Tuning a nanobody against the ferredoxin subunit of biphenyl dioxygenase

Target, the ferredoxin subunit of bacterial biphenyl dioxygenase: MALLTVAHVSELSPGEARAVEVGGRAIALFRREEGWYAIDNTCPHRGCPLAEGEVEKFLVTCPCHGSQFDIRTGAVVMPPALAPVRPYRVVVQGEDVQIEVP

Starting nanobody: QVQLQESGGGLVQPGGSLRLSCAASGFTSPPVAMYWVRQAPEKGLEWVSTITLSGGRTYYKDSVKGRFTVSRDNAKNTLYLQMNSLKPEDAAQYYCAAIVIEGDDYINYRGQGTQVTVSS

Predicted structure:
Amino acid sequence: MALLTVAHVSELSPGEARAVEVGGRAIALFRREEGWYAIDNTCPHRGCPLAEGEVEKFLVTCPCHGSQFDIRTGAVVMPPALAPVRPYRVVVQGEDVQIEVP
Amino acid sequence: QVQLQESGGGLVQPGGSLRLSCAASGFTSPPVAMYWVRQAPEKGLEWVSTITLSGGRTYYKDSVKGRFTVSRDNAKNTLYLQMNSLKPEDAAQYYCAAIVIEGDDYINYRGQGTQVTVSS
């Protein structure tokens, strides 16, 4: 497991999300008032980008068919997706936002 | 206590139409989304359509897009599924479902279902 810097804290405001490429993985990075969260960016239903989805509390809605996922755990909350997405640990070190990848 | 009660199922010929209703009651917070799933005999649950409360966005399974319309009447707290051009593969028990956020958690509610039968 390695911590890789993917952003600086000033690059996203609370409520914003961004797709990042880290360790060969497409990852959706979310900034919330409560903290930072990261999950796979690829919706398991049809591959749509979760970073472009709307977020309410901790639920992201996939923009294509409306699957919902908990951004804290990657758990699928609402179909059509039937499988979870992988969550990643986010660490803020000073002004660096880091994601832990295998 | 939350209740979802589906109605409007029945027997219809191929090419026919049905309108399903789902009466919702007992929510202390509005659902963030409501959706329809269906189950044919010896098959798993299959997602059909979703409507979100925020933004009023609708989503459809590809095979029903253009034939089915999901809608909601906020005054009656009722979800609808208008099903046109019905095919034998649409025959199933149809369930209404809702996602509610409570605190930091979410709860998925589902009704008992209503049967749609398509036969010539």
């Amino acid at each position: 497991m390695a911590l890789l810097t993917v952003a600086h804290v000033s690059e996203l405001s609370p409520g914003e999300a961004r797709a990042v490429e880290v360790g060969g993985r497409a990852i959706a990075l979310f900034r919330r008032e409560e903290g930072w969260y990261a999950i796979d960016n690829t919706c398991p239903h049809r591959g749509c980008p979760l970073a472009e989805g709307e977020v309410e509390k901790f639920l992201v809605t996939c923009p294509c068919h409306g699957s919902q996922f908990d951004i804290r755990t990657g758990a699928v909350v609402m179909p059509p997706a039937l499988a979870p997405v992988r969550p990643y640990r986010v660490v803020v070190q000073g002004e660096d936002v880091q994601i832990e990848v295998p | 206590q939350v209740q979802l009660q589906e109605s409007g199922g029945g027997l219809v010929q191929p090419g026919g139409s049905l309108r399903l209703s789902c009466a919702a009651s007992g929510f202390t917070s509005p659902p963030v989304a409501m959706y329809w799933v269906r189950q044919a005999p010896e098959k798993g649950l299959e997602w059909v359509s979703t409507i979100t409360l925020s933004g009023g966005r609708t989503y459809y399974k590809d095979s029903v897009k253009g034939r089915f319309t999901v809608s909601r009447d906020n005054a009656k707290n009722t979800l609808y599924l208008q099903m046109n051009s019905l095919k034998p593969e649409d025959a199933a028990q149809y369930y209404c479902a809702a996602i509610v956020i409570e605190g930091d958690d979410y709860i998925n509610y589902r009704g008992q279902g209503t049967q749609v039968t398509v036969s010539s």

The site combined a largely nonpolar patch, around target Leu59, Val77, Met78, Pro79 and Pro80, with charged residues such as Arg46, Glu56, Lys57 and Arg72. Binder Ala33, Tyr35, Thr50 and Ile99 gathered around target Met78, binder Trp47 and Tyr59 met target His65, and CDR3 reached across target residues 56 to 59. Numbering runs sequentially along each chain and follows no antibody scheme.

Every structure and every effect on binding described here was computed, not measured. Each step mutated the current lead, meaning the best design up to that point.

1. D104I made predicted affinity fall sharply. In CDR3, Asp104 had formed a salt bridge with target Lys57, leaned on Phe58 and made a backbone hydrogen bond to Arg72. Isoleucine held no lasting contact, which suggests that this basic edge of the site suited an acidic residue. New hydrogen bonds from binder Ser54 and Tyr106 did not compensate.

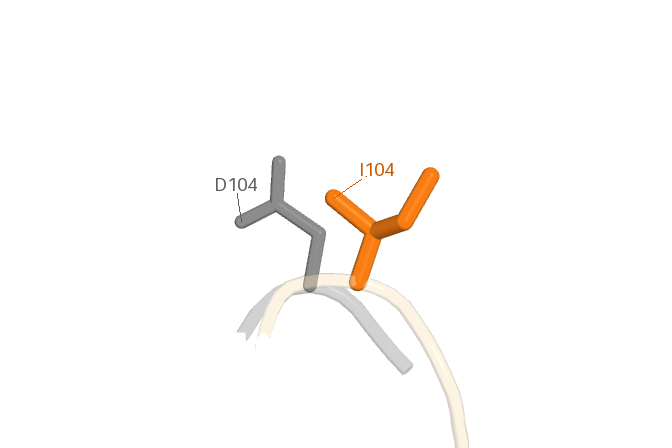
D104I, with the old binder laid onto the new pose and no target residue near enough to draw; close-ups show old side chains in gray, new ones in orange and target residues in blue. Here and below, any dashes link polar atoms that lie close in one sampled model; the text goes by what most predictions agree on, which may be fewer bonds.

2. T50M with G103W ranked far lower. Thr50 in CDR2 had rested against target Met78, and the backbone of Gly103 in CDR3 had hydrogen-bonded to target Lys57. The mutant could not be placed reliably on the target, so crowding by either larger side chain remained only a guess.

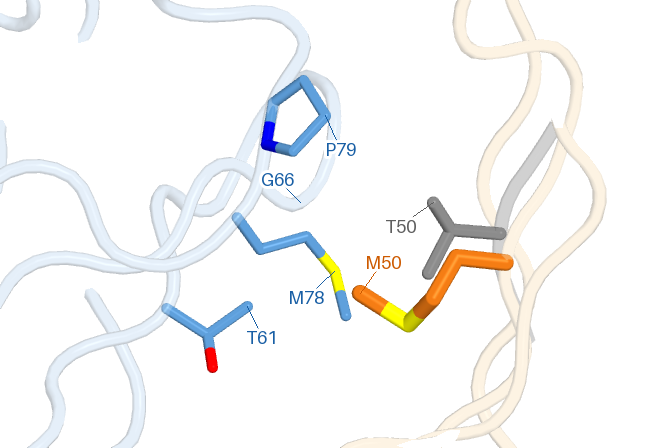
T50M beside target Thr61, Gly66, Met78 and Pro79.

3. I101F raised predicted affinity and became the current lead. This CDR3 position traded contacts with target Glu56 and Leu59 for Phe58 while keeping Lys57. A ring plausibly suited both that aromatic neighbor and the lysine's hydrocarbon stem. Binder Arg57 also reached target Glu54, and binder Tyr59 reached target Thr61, although binder Asp104 lost its salt bridge to target Lys57.

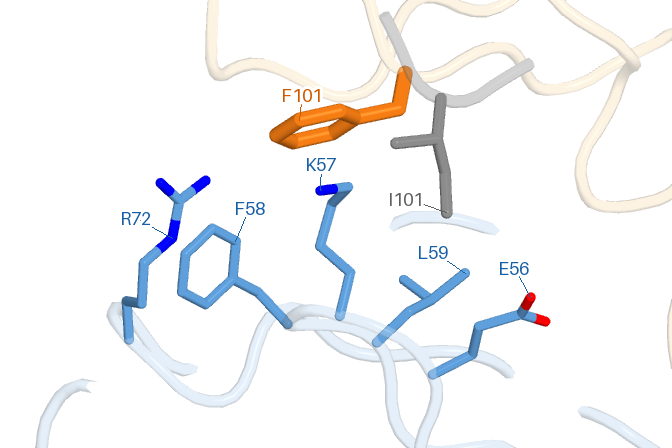
I101F near target Glu56, Lys57, Phe58 and Leu59.

4. With Y59E, predicted affinity fell steeply. The CDR2 tyrosine had covered target Thr61, Cys64, His65 and Gly66, whereas glutamate found no stable partner. The nanobody shifted, gaining contacts with target Leu82 and Arg72 but losing some with Met78 and His65. The broad ring had probably helped set the binding orientation.

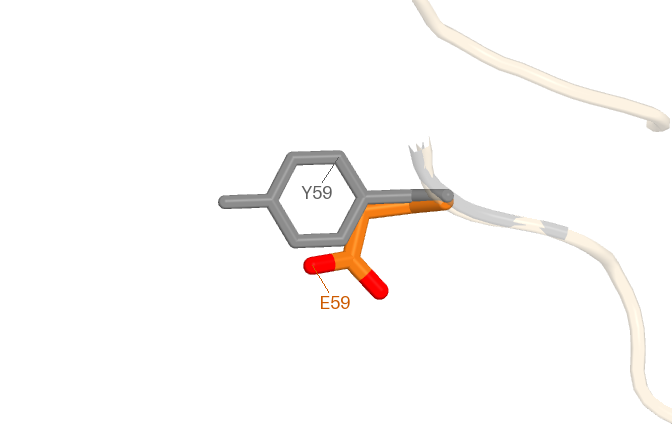
Y59E, with the old binder laid onto the new pose and no target residue near enough to draw.

5. G55S and I99V together ranked higher, and both were carried forward. Ser55 in CDR2 offered target Glu54 a hydrogen bond where glycine had made no steady contact, while binder Arg57 let go of that glutamate. In CDR3, the smaller Val99 retained target Val77 and Met78. The new bond was a plausible source of the gain, but neither mutation was tested alone.

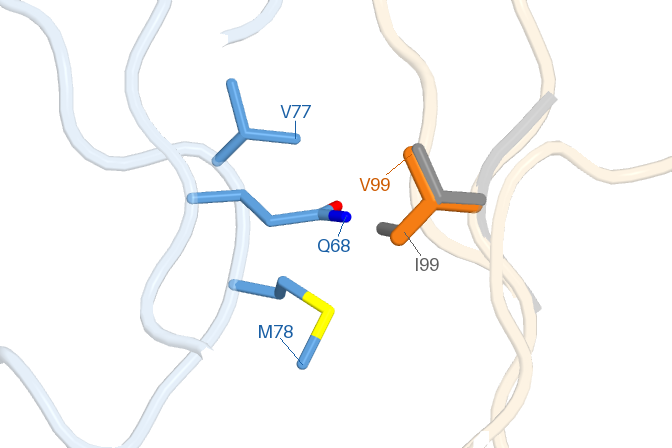
I99V beside target Gln68, Val77 and Met78.

6. S54K plus Y106F lowered predicted affinity. Ser54 in CDR2 had hydrogen-bonded to target Glu56, which lysine only grazed despite its complementary charge. In CDR3, Phe106 preserved the ring contacts but lacked the hydroxyl to bond with the backbone of target Phe58 and Leu59. Binder Asp104 also lost a salt bridge to target Arg72. Any of these losses could have mattered.

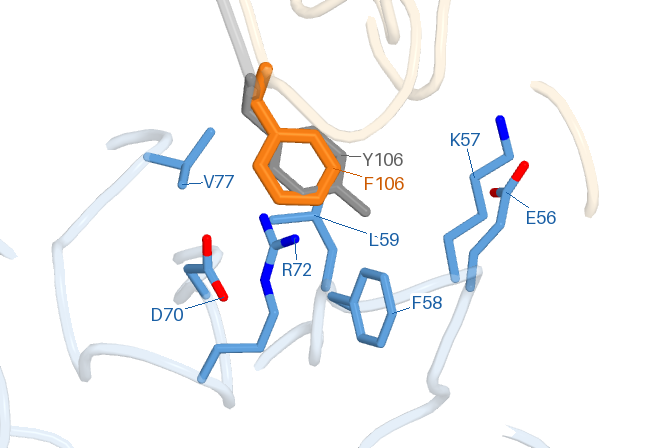
Y106F among target Phe58, Leu59, Asp70, Arg72 and Val77.

7. Y106F alone also ranked lower. The ring still lay against target Phe58, Leu59, Asp70 and Val77, but the hydrogen bonds to the target backbone were gone, and binder Tyr59 slipped off target Cys64. Since the mutation removed only a hydroxyl, those bonds appeared to add something that packing could not supply.

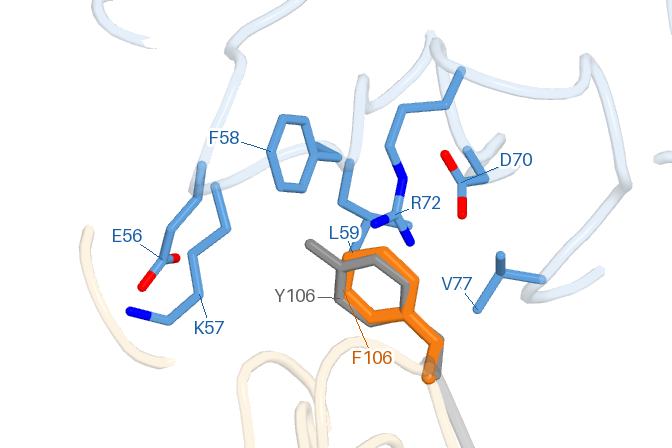
Y106F alone, with target Phe58, Leu59, Asp70 and Val77.

8. F101W with N108W sent predicted affinity far down. Both CDR3 tryptophans kept their predecessors' contacts: Trp101 with target Lys57 and Phe58, now adding Leu59, and Trp108 with the backbone of target Val77. Elsewhere, binder Ser54 and Tyr106 lost hydrogen bonds, and binder Asp104 switched its salt bridge from target Arg72 to Lys57. The extra bulk may have disturbed the fit, though the blame could not be divided.

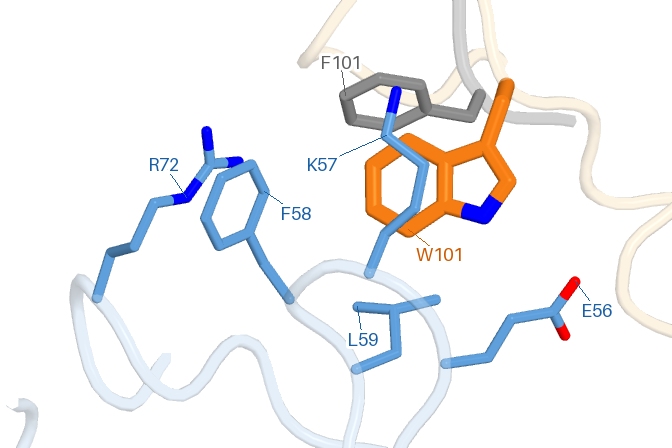
F101W near target Lys57, Phe58 and Leu59.

9. V32L ranked lower than the current lead. At this CDR1 position, valine and leucine both touched target Leu59, so the longer chain found no new partner. Binder Val99 lost target Val77, while binder Arg57 regained a salt bridge to target Glu54. These mixed changes did not clearly explain the decline.

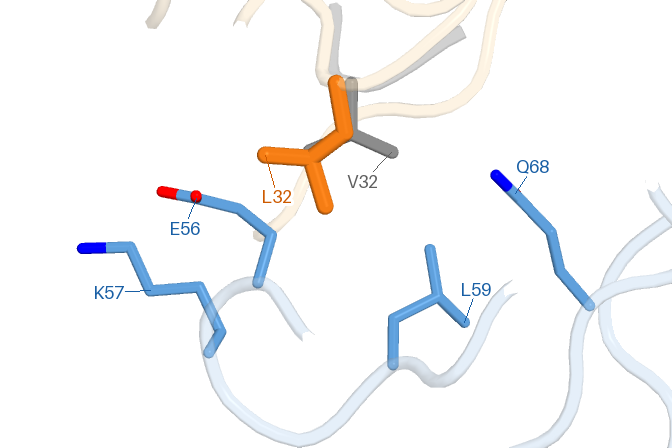
V32L beside target Glu56, Lys57, Leu59 and Gln68.

10. T52L left predicted affinity about level and was not kept. Thr52 in CDR2 had only brushed target Thr61 and Gln68. Leucine settled against Thr61, but this extra contact apparently counted for little.

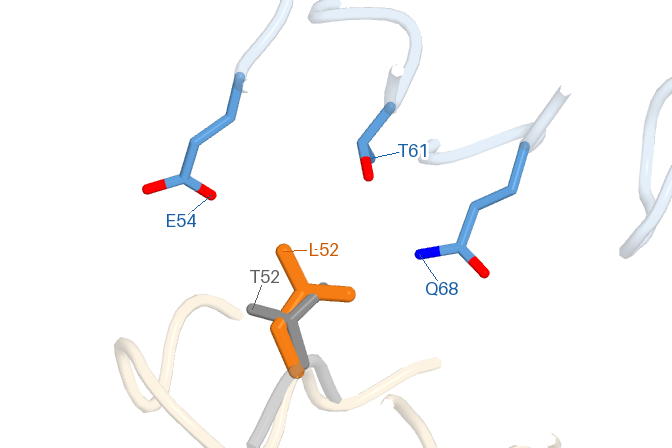
T52L near target Glu54, Thr61 and Gln68.

11. Under S55Q and F101D, predicted affinity fell. Binder Gln55 touched target Glu54 without serine's hydrogen bond. Binder Asp101 formed a salt bridge with target Lys57 but gave up the ring's packing against Lys57 and Phe58, and the bridge from binder Asp104 to target Arg72 disappeared. New charge pairing evidently did not repay the combined losses.

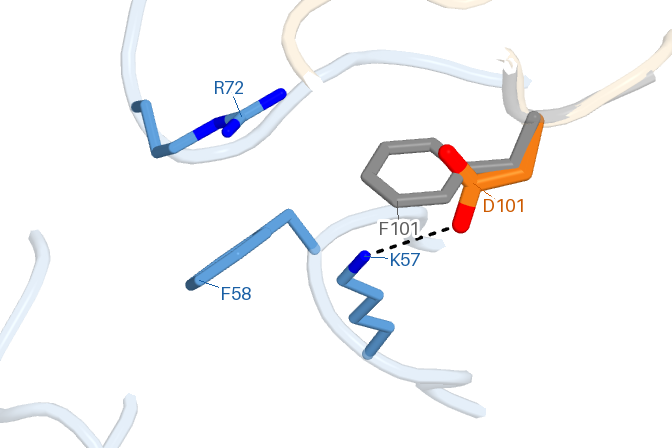
F101D beside target Lys57, Phe58 and Arg72.

12. A33S with D105E ranked higher and gave a new current lead. In CDR1, Ala33 had scarcely reached target Gln68 and Met78, whereas serine hydrogen-bonded to Gln68. CDR3 position 105 stayed in marginal contact with target Arg72. The contacts pointed to serine, which added a polar partner with little bulk, but its contribution was not isolated.

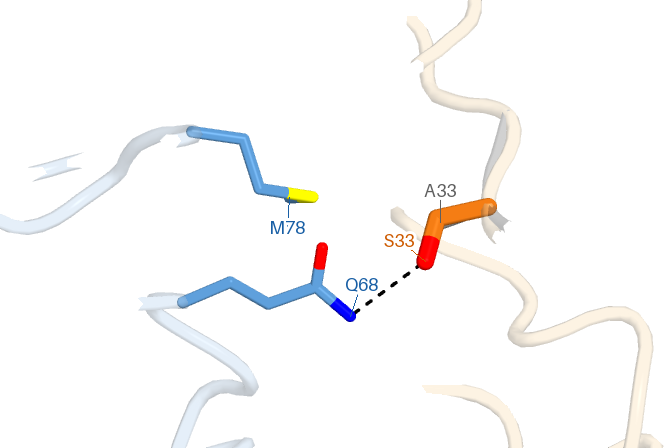
A33S next to target Gln68 and Met78.

13. Y35E and N108W brought a large fall in predicted affinity. Tyr35 in CDR1 had spanned target Met78 and Pro79, and glutamate kept only Met78. Binder Trp108 also touched that methionine, without asparagine's hydrogen bond to the backbone of target Val77, while binder Thr50 lost its contact there. A charge against a nonpolar patch was probably costly, although N108W might also have been responsible.

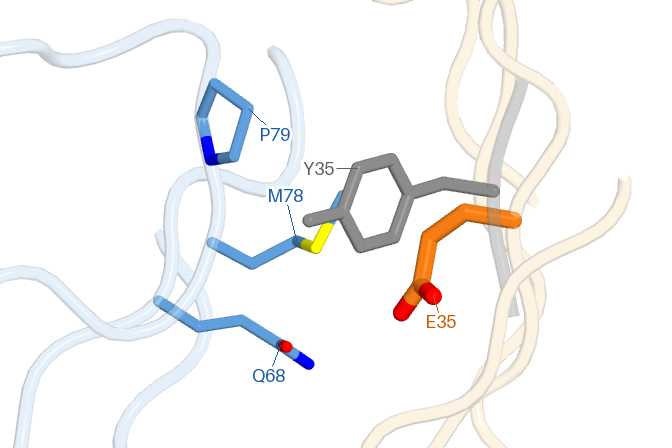
Y35E near target Gln68, Met78 and Pro79.

14. T50I ranked far lower. Isoleucine kept threonine's contact with target Met78 and added Gly66, so the contacts did not account for the result. Together with T50M in step 2, it hinted that this position had little room for a larger, more hydrophobic residue.

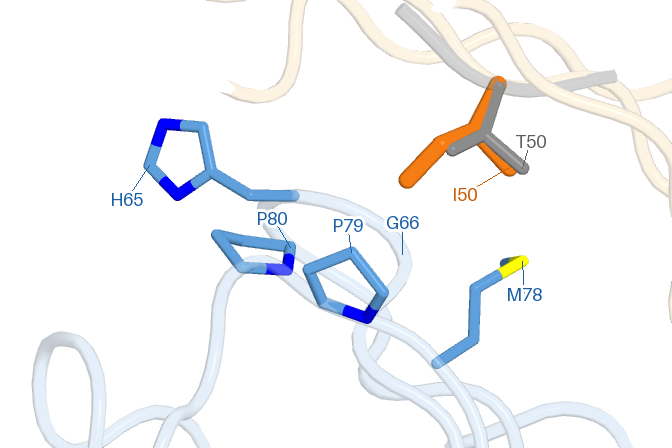
T50I among target His65, Gly66, Met78, Pro79 and Pro80.

15. After S33R and F101Y, predicted affinity fell heavily. Binder Arg33 still hydrogen-bonded to target Gln68, and it added packing on Gln68 and Met78 and a salt bridge to Glu56. Binder Tyr101 kept target Lys57 but lost Phe58. Binder Val32, Ser55 and Tyr106 also lost interactions, suggesting that one or both larger residues were accommodated at their neighbors' expense.

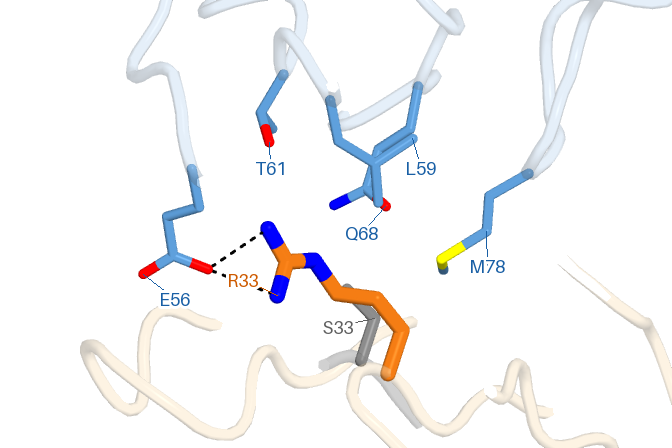
S33R amid target Glu56, Leu59, Gln68 and Met78.

16. Y106F combined with N108A ranked far lower. Binder Phe106 again kept its packing without the bonds to the backbone of target Phe58 and Leu59. Binder Ala108 lost the bond to target Val77 and found nothing in its place. The drop exceeded that of Y106F alone on an earlier lead, consistent with both positions helping to fasten CDR3.

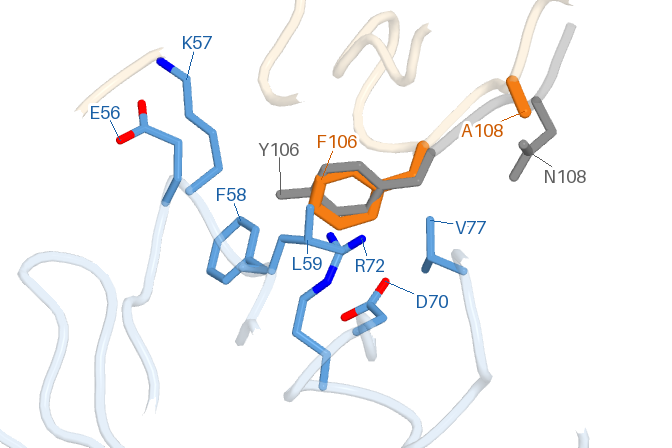
Y106F and N108A with target Phe58, Leu59, Asp70 and Val77.

17. T52S with V99E cut predicted affinity sharply. Binder Ser52 shed only faint contacts. Binder Glu99 kept target Val77 but lost Met78, and binder Asn108 lost its hydrogen bond to the target backbone. Because position 52 had tolerated leucine, a carboxylate facing nonpolar side chains was the likelier cause.

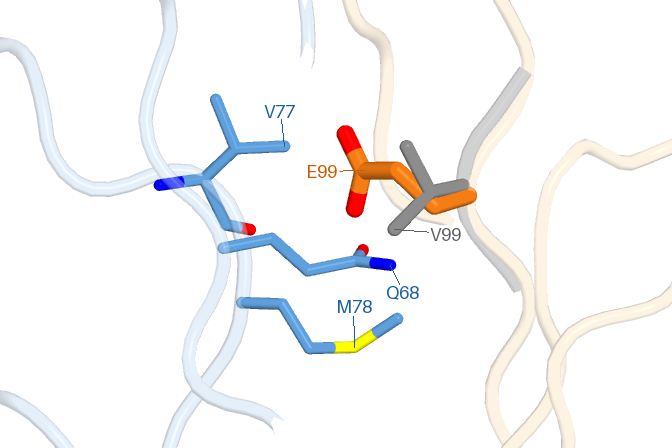
V99E beside target Gln68, Val77 and Met78.

18. N108I ranked lower. Isoleucine has no polar side-chain group, and it merely skimmed target Val77 where asparagine had bonded to the backbone. Binder Val99 also lost target Met78. This single mutation supported a role for the hydrogen bond, even beside a hydrophobic target residue.

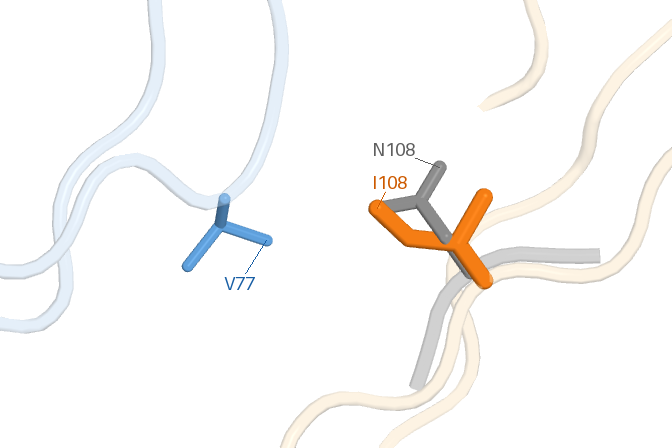
N108I next to target Val77.

The best design was the lead from step 12, which carried A33S, G55S, I99V, I101F and D105E. It ranked far higher than the starting nanobody, and its interface was predicted with confidence.

Final nanobody: QVQLQESGGGLVQPGGSLRLSCAASGFTSPPVSMYWVRQAPEKGLEWVSTITLSSGRTYYKDSVKGRFTVSRDNAKNTLYLQMNSLKPEDAAQYYCAAVVFEGDEYINYRGQGTQVTVSS

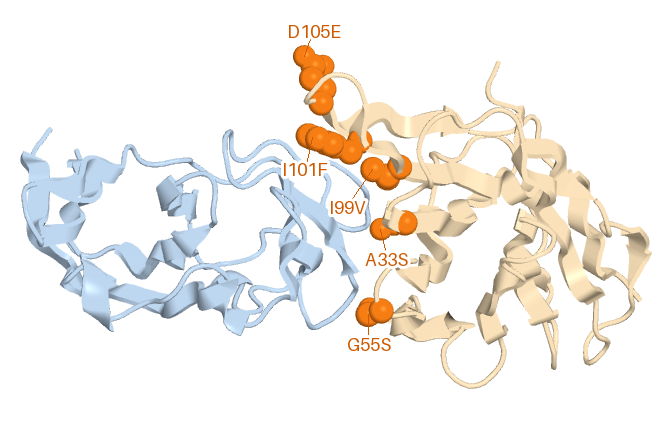
The whole final complex, with the target pale blue, the binder pale orange and side chains that differ from the start as orange spheres.

For this target, the predictions favored uncharged packing around Val77, Met78 and Pro79, supplied by the binder's aromatic Tyr35 and compact Thr50 and Val99. They also favored rings at binder Tyr59, over target Thr61 and residues 64 to 66, and at binder Phe101, against target Lys57 and Phe58. In the binder framework, Trp47 met target His65, Pro79 and Pro80, and Asp62 paired with target Arg46, though neither was varied.

Around this packing, the favored designs placed polar groups precisely. Binder Ser33, Ser54 and Ser55 bonded to target Gln68, Glu56 and Glu54, respectively. Binder Asp104 paired with target Arg72, and binder Tyr106 and Asn108 held the target backbone. The predictions argued against glutamate at binder position 59, larger hydrophobic residues at 32 and 50, and removing the polar groups at 104, 106 and 108. On the weaker evidence of paired mutations, they also disfavored acids at 35, 99 and 101, long replacements for the interface serines, and tryptophans in CDR3.